Side-Chain Changes in a Minibinder for a Massilia DUF6973 Protein

The target is a DUF6973 domain-containing protein from Massilia, and the sequence used here may be a single domain of it. The binding site lies on helices near its amino terminus and is largely nonpolar, with charged residues at the edges.

Target sequence: MPIQSALALFNQLTEQERAYLRSHPHHVPVIMRAREFAQSEARRLFSISGHNDHSDAFRHCLWSAQLARDIGITKARLYTTAHESSLRNPPKERAMDLHNNSIGLNIGASKQTNEALSRRCMAALKTGQLKTLQVK

Starting binder, 81 residues: FTELQFFIIYIGLVLPEDAVADVRESYKDGGSVTIIIKREKLSKKIKKALKATIKDLEENLGLSIKEVNKDGNLYITAKVR

Predicted structure:
Amino acid sequence: MPIQSALALFNQLTEQERAYLRSHPHHVPVIMRAREFAQSEARRLFSISGHNDHSDAFRHCLWSAQLARDIGITKARLYTTAHESSLRNPPKERAMDLHNNSIGLNIGASKQTNEALSRRCMAALKTGQLKTLQVK
Amino acid sequence: FTELQFFIIYIGLVLPEDAVADVRESYKDGGSVTIIIKREKLSKKIKKALKATIKDLEENLGLSIKEVNKDGNLYITAKVR
């Protein structure tokens, strides 16, 4: 049983994320399952030797899209912003993550399936809508 | 995420950061998770929140949760019903 992944996830939550989840305990399963699906899709769609920044951009987009679909764009923006609030997050990477989250939030405004959201986030990456550290 | 993974997350959310002494799992009898909590860290308010959380987990996730006080610690063990 993978208690290690639950412990790791819990220890990675920012203080703002923990505050949100205490106030919205009914969102815990939704948010955690969205994270799991985004991670699984990123692993499936990106090669082991590929650029991690592309995989991370896609993952942020897809996670945010699921949240906007499932808990509404206003609360999804609050939670994804809380996720990026760690003081250890360098400002350039935080700005990149917030941008990619915003693209995902807009994609998720529609009530599409997880598979459709994944395809739209991949399309956003391939058409240059997502920010990566590997800028041309 | 499994029901036992959510047990860890929900219990962690209502406890002070330094209240958890250990988390253990057992694979016997379909598996269980025990969260070991320092009783000295539990205020009356936190105990009330913890009791409410345990009740919600039993009702909503189908968990069987047992509590044992031992050596200044509270052991909370969850199994899938």

All structures and outcomes described here come from computational prediction, and none is a laboratory measurement. The binder lays its first helix across the site, flanked by a strand and loops. Each mutant is made from, and compared with, the best design so far, called the template.

The first mutant, L4A, shortens a leucine in the binder's first helix that has no steady contact with the target. The change is computed to be strongly unfavorable. Ala4 only grazes target Ile3, and binder Gln5 loses its hydrogen bond to target Ser5. The contacts do not account for so large an effect, although the leucine may help support the binder's own fold.

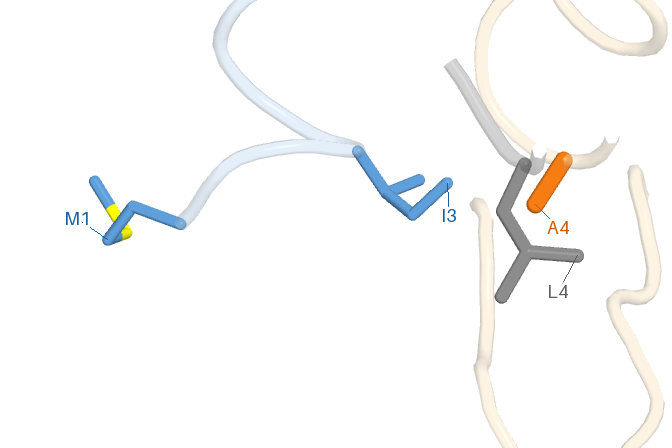
L4A near target Met1 and Ile3, with the old side chain in gray, the new one in orange and target residues in blue. Each close-up shows one of several predicted models, with close polar atoms joined by dashes; the description keeps to bonds found in a majority of the models.

Binder Ile9, in the same helix, lightly touches target Ala6, Leu9, Phe10, Val28 and Met32. The mutant I9F scores far below the template. The new ring packs against target Ala6, Leu9, Phe10, Leu13 and Met32, and binder Val33 reaches target Ile3, but binder Phe6 loses target Met32 and Arg33. The ring probably makes room for itself by shifting the helix, so added contact at one position costs contact at another.

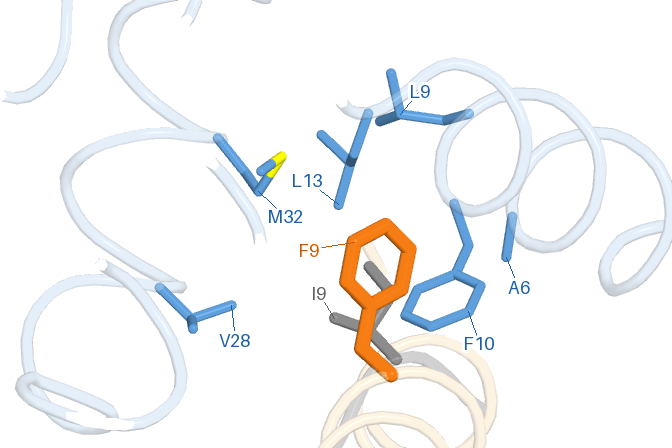
I9F among target Ala6, Leu9, Phe10, Leu13, Val28 and Met32.

L13R replaces a binder leucine that packs against target Phe10, Arg18 and Leu21 and forms a backbone hydrogen bond with Arg22. It is computed to be highly unfavorable, and the binder can no longer be placed on the target with confidence. A positive charge is presumably ill suited to a nonpolar patch bordered by arginines.

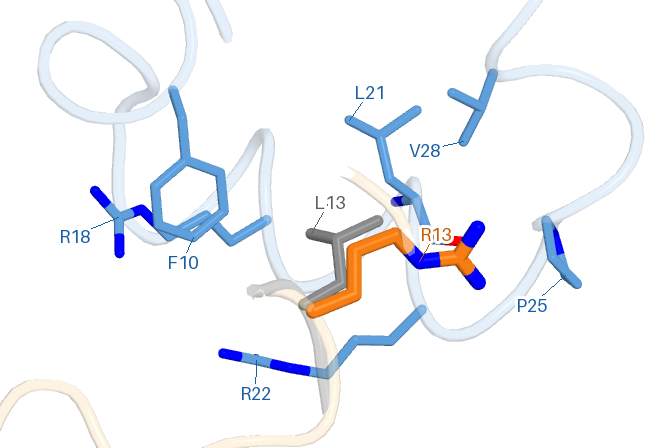
L13R laid onto the template's pose, with target Phe10, Arg18, Leu21 and Arg22.

L13I exchanges the same leucine for its isomer, and this mutant also scores far below the template. Ile13 packs on target Leu21 and Arg22 but no longer on Phe10 or Arg18. The backbone hydrogen bond to Arg22 disappears, as does the bond from binder Gln5 to target Ser5. Isoleucine branches closer to the backbone than leucine does, and that shape seems to fit the patch less well.

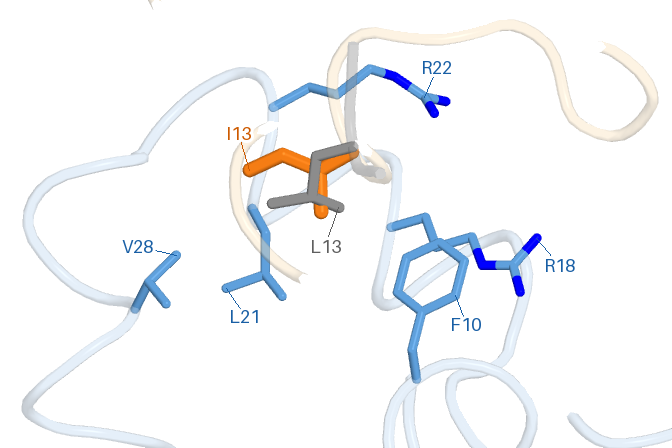
L13I beside target Phe10, Arg18, Leu21 and Arg22.

Q5R/I8V/E25I alters the binder residues facing the start of the target chain. Gln5 hydrogen-bonds to target Ser5 and the backbone of Pro2 while packing on Pro2 and Ala6. Ile8 rests on target Ile3, and Glu25, in the strand, rests on Met1 and Ile3. The combination is computed to be very unfavorable. Arg5 forms a salt bridge with target Glu36 in place of the glutamine's contacts, Val8 has no steady partner, and Ile25 lies against target Gln4. The salt bridge apparently cannot make up for the loosened hold on target Pro2 and Ile3, though no single change can be blamed.

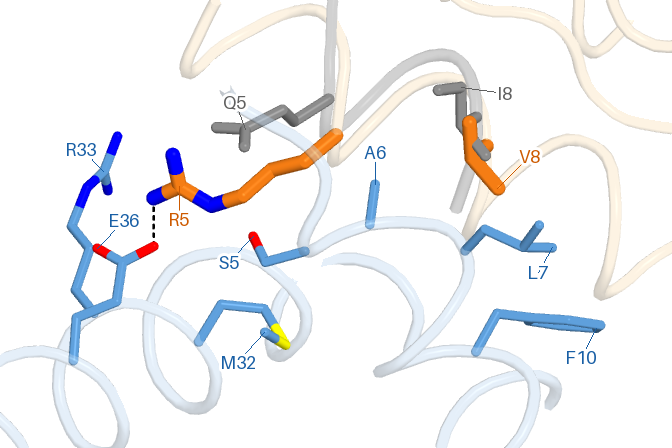
Q5R and I8V with target Ser5, Ala6, Leu7 and Glu36.

Binder Gly12, in the first helix, makes only faint contact with target Phe10. G12L scores above the template. Leu12 packs against the Phe10 ring, and the neighboring binder Leu13 adds packing on target Arg22. The leucine probably covers nonpolar surface that glycine leaves open, and it is also the better helix former. This mutant becomes the template.

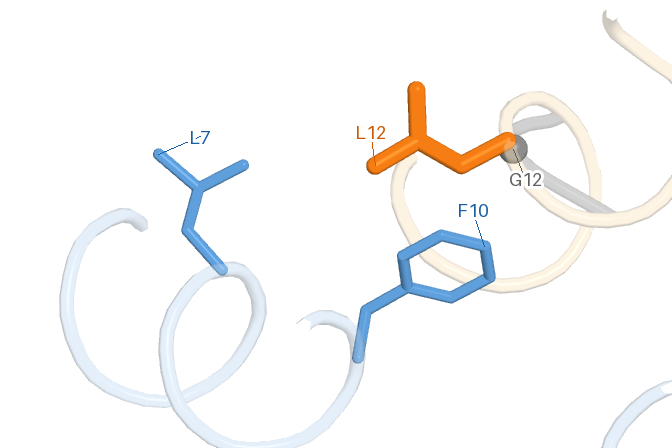
G12L next to target Leu7 and Phe10.

L13I is now made in the new template, where binder Leu13 packs on target Phe10, Arg18, Leu21 and Arg22. The change is computed to be unfavorable, though less severely than before. Ile13 keeps Phe10, Leu21, Arg22 and the backbone hydrogen bond, but misses Arg18. Elsewhere, binder Leu4 and Glu25 gain packing on target Met1, while binder Gln5 loses its packing on Pro2. Leu12 may steady the helix enough to soften the poorer fit.

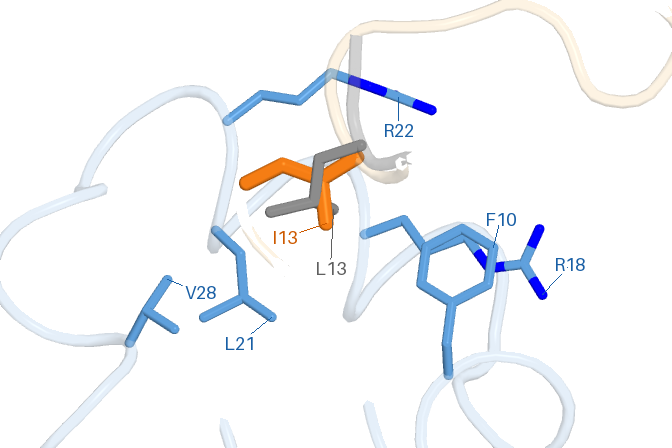
L13I in the Leu12 template, with target Phe10, Arg18, Leu21 and Arg22.

In T2I/I9M/R24N, the original Thr2 is a loop residue without a steady partner, Ile9 sits loosely over the center of the site, and Arg24 brushes target Ile3. The mutant scores far below the template. Ile2 and Asn24 make no more contact than their predecessors, whereas Met9 packs on target Leu9, Phe10, Val28 and Met32. Binder Phe1 loses target Leu9 and Met32, and Gln5 loses its hydrogen bond to the target Pro2 backbone. As with I9F, a longer side chain at position 9 may displace other contacts, but the accompanying changes could also contribute.

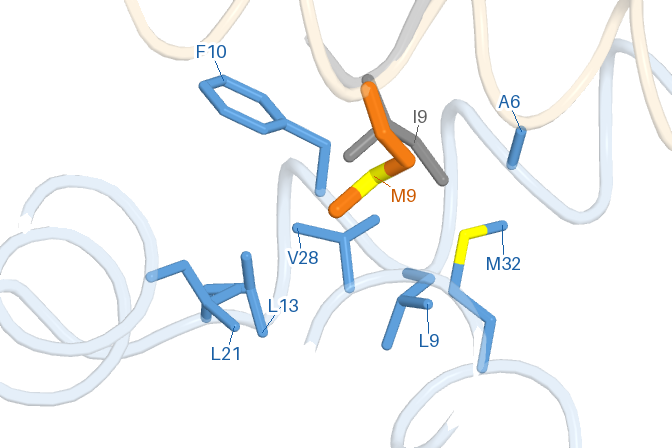
I9M surrounded by target Leu9, Phe10, Val28 and Met32.

F1M/A49R/D56F involves the binder's first residue and its second helix. Phe1 packs on target Leu9, Met32 and Glu36, with a backbone hydrogen bond to Glu36, while Ala49 and Asp56 have no steady target contacts. The set is computed to be favorable. Binder Met1 retains the Met32 and Glu36 interactions, Phe56 packs on target Pro25 and His26, and Arg49 lies near the like charge of target Arg22. Binder Ile9 settles onto target Ala6 and Phe10, although Leu13 gives up packing on target Arg22 and Val23 on target Leu7. Aromatic rings pack well against proline and histidine, making Phe56 a plausible source of the gain, but it is not tested alone. All three changes pass into the template.

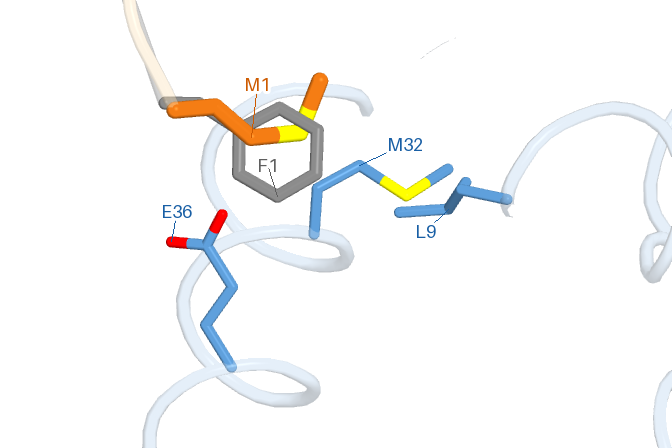
F1M with target Leu9, Met32 and Glu36.

I9A/Y10W/L13V changes the middle of the first helix. Here binder Ile9 packs on target Ala6 and Phe10, Tyr10 packs on Pro25 and Val28 and hydrogen-bonds to the Pro25 backbone, and Leu13 covers Phe10, Arg18 and Leu21. The mutant scores far below the template, and its position on the target is uncertain. Shrinking two nonpolar side chains while replacing the tyrosine with a bulkier ring probably disturbs too much of the central contact surface.

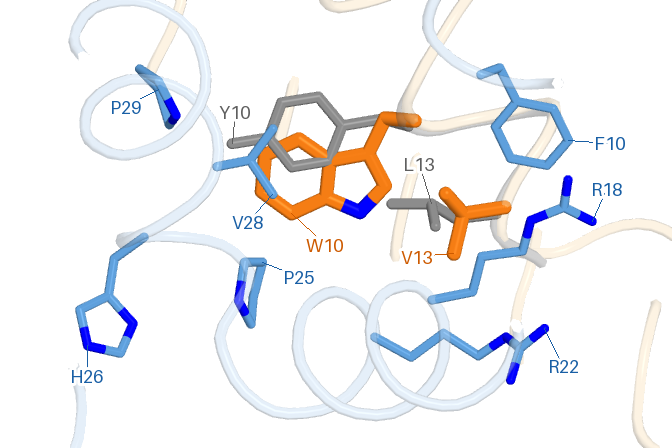
L13V and Y10W laid onto the template's pose, with target Phe10, Arg18, Pro25 and Val28.

Binder Phe6 lies against target Val28, Pro29, Met32 and Arg33. F6L is computed to be roughly neutral, and the template is kept. Leu6 holds Pro29 and Met32 but not the other partners, and binder Met1 stops packing on target Glu36. Nonpolar cover of Pro29 and Met32 may be most of what this position needs to supply.

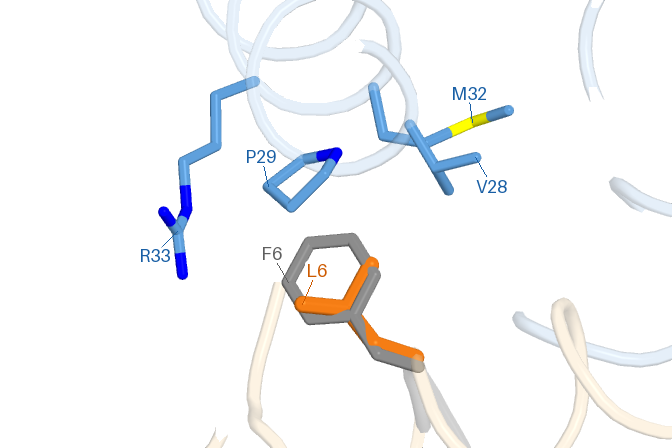
F6L against target Val28, Pro29, Met32 and Arg33.

I9F/L12M/L13W replaces the binder residues clustered on target Phe10, among which Ile9 also touches Ala6 and Leu13 also touches Arg18 and Leu21. The result is computed to be strongly unfavorable, with no reliable placement of the binder. Large rings at both 9 and 13 probably crowd the site. I9F scored poorly on its own in the starting design, and the effect of L12M cannot be separated.

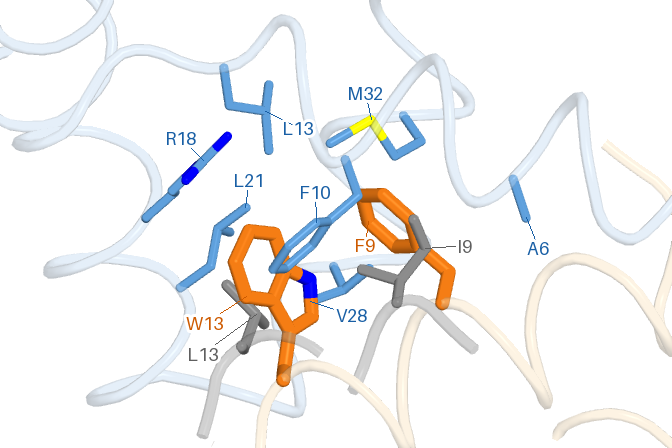
L13W and I9F with target Ala6, Phe10, Arg18, Leu21 and Met32.

I9A, now made alone, trims the side chain that rests on target Ala6 and Phe10. It scores far below the template. Ala9 keeps only a slight contact with Phe10, likely leaving a gap at the center of the interface. Since phenylalanine also fares badly, this position appears to need a side chain of closely matched size and shape.

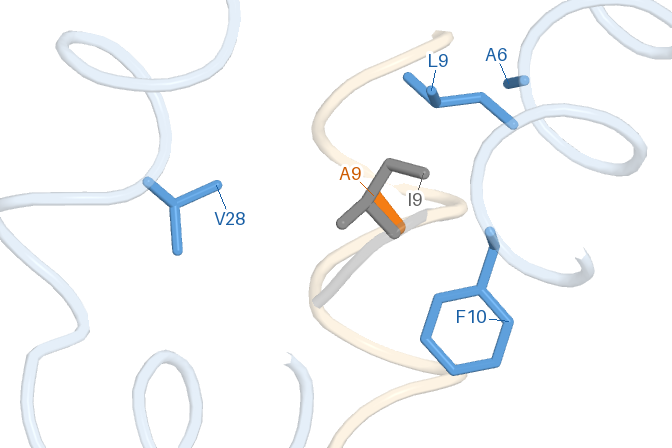
I9A facing target Ala6, Leu9, Phe10 and Val28.

Y10K removes the binder tyrosine that packs on target Pro25 and Val28 and hydrogen-bonds to the Pro25 backbone. The computed effect is large and unfavorable. Lys10 touches only Val28, binder Gln5 loses its hydrogen bonds to target Pro2 and Ser5, and binder Met1 loses packing on target Glu36. A new salt bridge from binder Glu17 to target Arg18 does not compensate. The tyrosine's rigid ring and hydroxyl group probably help position the whole helix, which a flexible lysine cannot do as well.

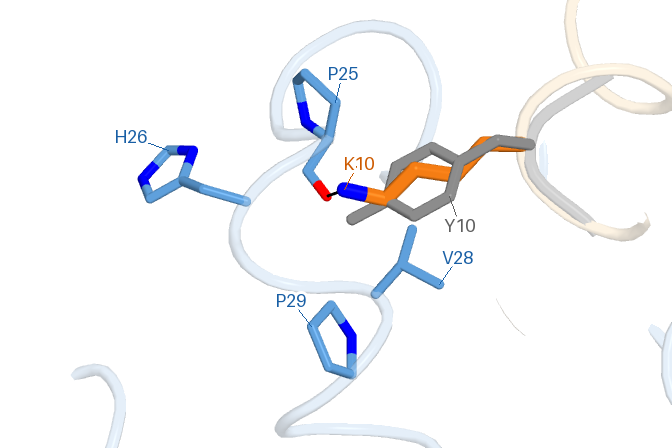
Y10K near target Pro25, His26, Val28 and Pro29.

In L12F/L13T/F56K, the replaced binder residues are Leu12 on target Phe10, Leu13 on Phe10, Arg18 and Leu21, and Phe56 on Pro25 and His26. The mutant scores far below the template. Phe12 reaches target Leu7 as well as Phe10, but Thr13 misses Arg18 and Lys56 has no steady contact. Binder Met1 and Phe6 also lose packing on target Glu36 and Val28, respectively. The losses at 13 and 56 offer a likely explanation, leaving the value of Phe12 itself unknown.

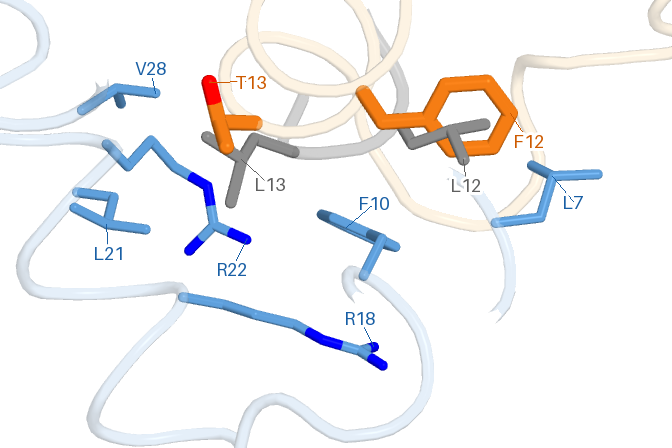
L13T and L12F with target Leu7, Phe10, Arg18 and Leu21.

Q5E/E25G/Y27R returns to the amino-terminal edge of the site. Binder Gln5 packs on target Pro2 and Ala6 and hydrogen-bonds to Ser5 and the Pro2 backbone, Glu25 packs on Ile3, and Tyr27 skims Met1 and Pro2. The mutant scores about level with the template and is not carried forward. Glu5 keeps the packing and the Ser5 bond, but lacks the amide that donates to the Pro2 backbone. Gly25 and Arg27 make little or no contact, and binder Glu17 gains a salt bridge with target Arg18. This edge seems tolerant, perhaps because glutamate preserves the shape of glutamine, though gains and losses could also cancel.

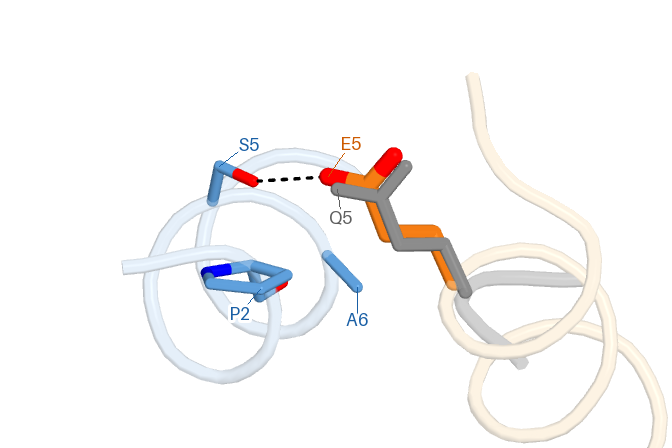
Q5E beside target Pro2, Ser5 and Ala6.

A21V changes a binder strand residue that has no steady contact with the target. It is computed to make little difference. Val21 is likewise clear of the interface, which probably explains the result, and the template stands.

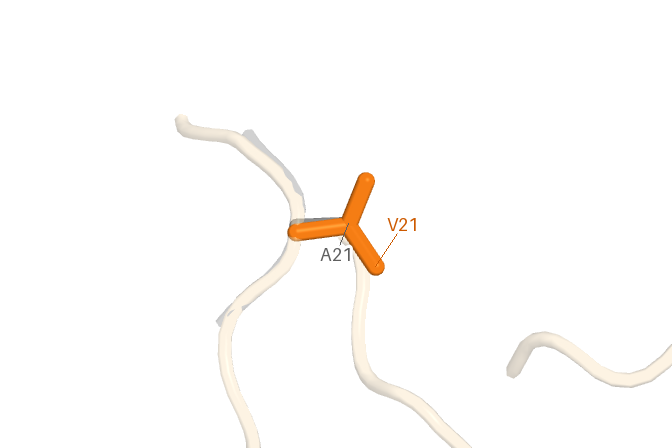
A21V, with no target residue close enough to be drawn.

The best design overall is therefore the starting binder with F1M/G12L/A49R/D56F. It scores far above the start, and its interface is predicted with confidence.

Final binder: MTELQFFIIYILLVLPEDAVADVRESYKDGGSVTIIIKREKLSKKIKKRLKATIKFLEENLGLSIKEVNKDGNLYITAKVR

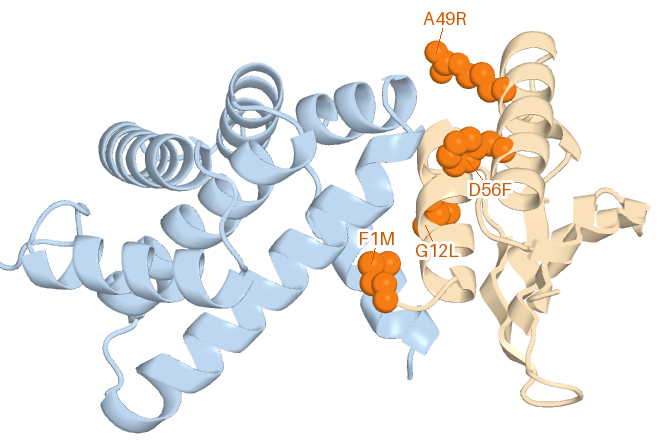
The final complex, with the target in pale blue, the binder in pale orange and the side chains that differ from the start as orange spheres.

For this target, the predictions favor a helix carrying closely fitted nonpolar side chains around target Phe10: isoleucine at binder position 9 and leucine at 12 and 13. Tyrosine is favored at 10, where it packs on target Pro25 and Val28 and supplies a hydrogen bond. Position 6 accepts phenylalanine or leucine over target Pro29 and Met32, and position 5 appears to accept glutamine or glutamate beside target Ser5. Leu4 is worth keeping despite its lack of steady contact. Binder Ile8 on target Ile3, Met1 on target Met32 and Glu36, and Phe56 on target Pro25 and His26 round out the modelled interface, though their separate contributions are unknown.

The predictions disfavor a much smaller or bulkier residue at 9, glycine at 12, positive charge at 10 or 13, and even the small step from leucine to isoleucine at 13. They also argue against pursuing a salt bridge or extra packing at the expense of the contacts that seat the helix.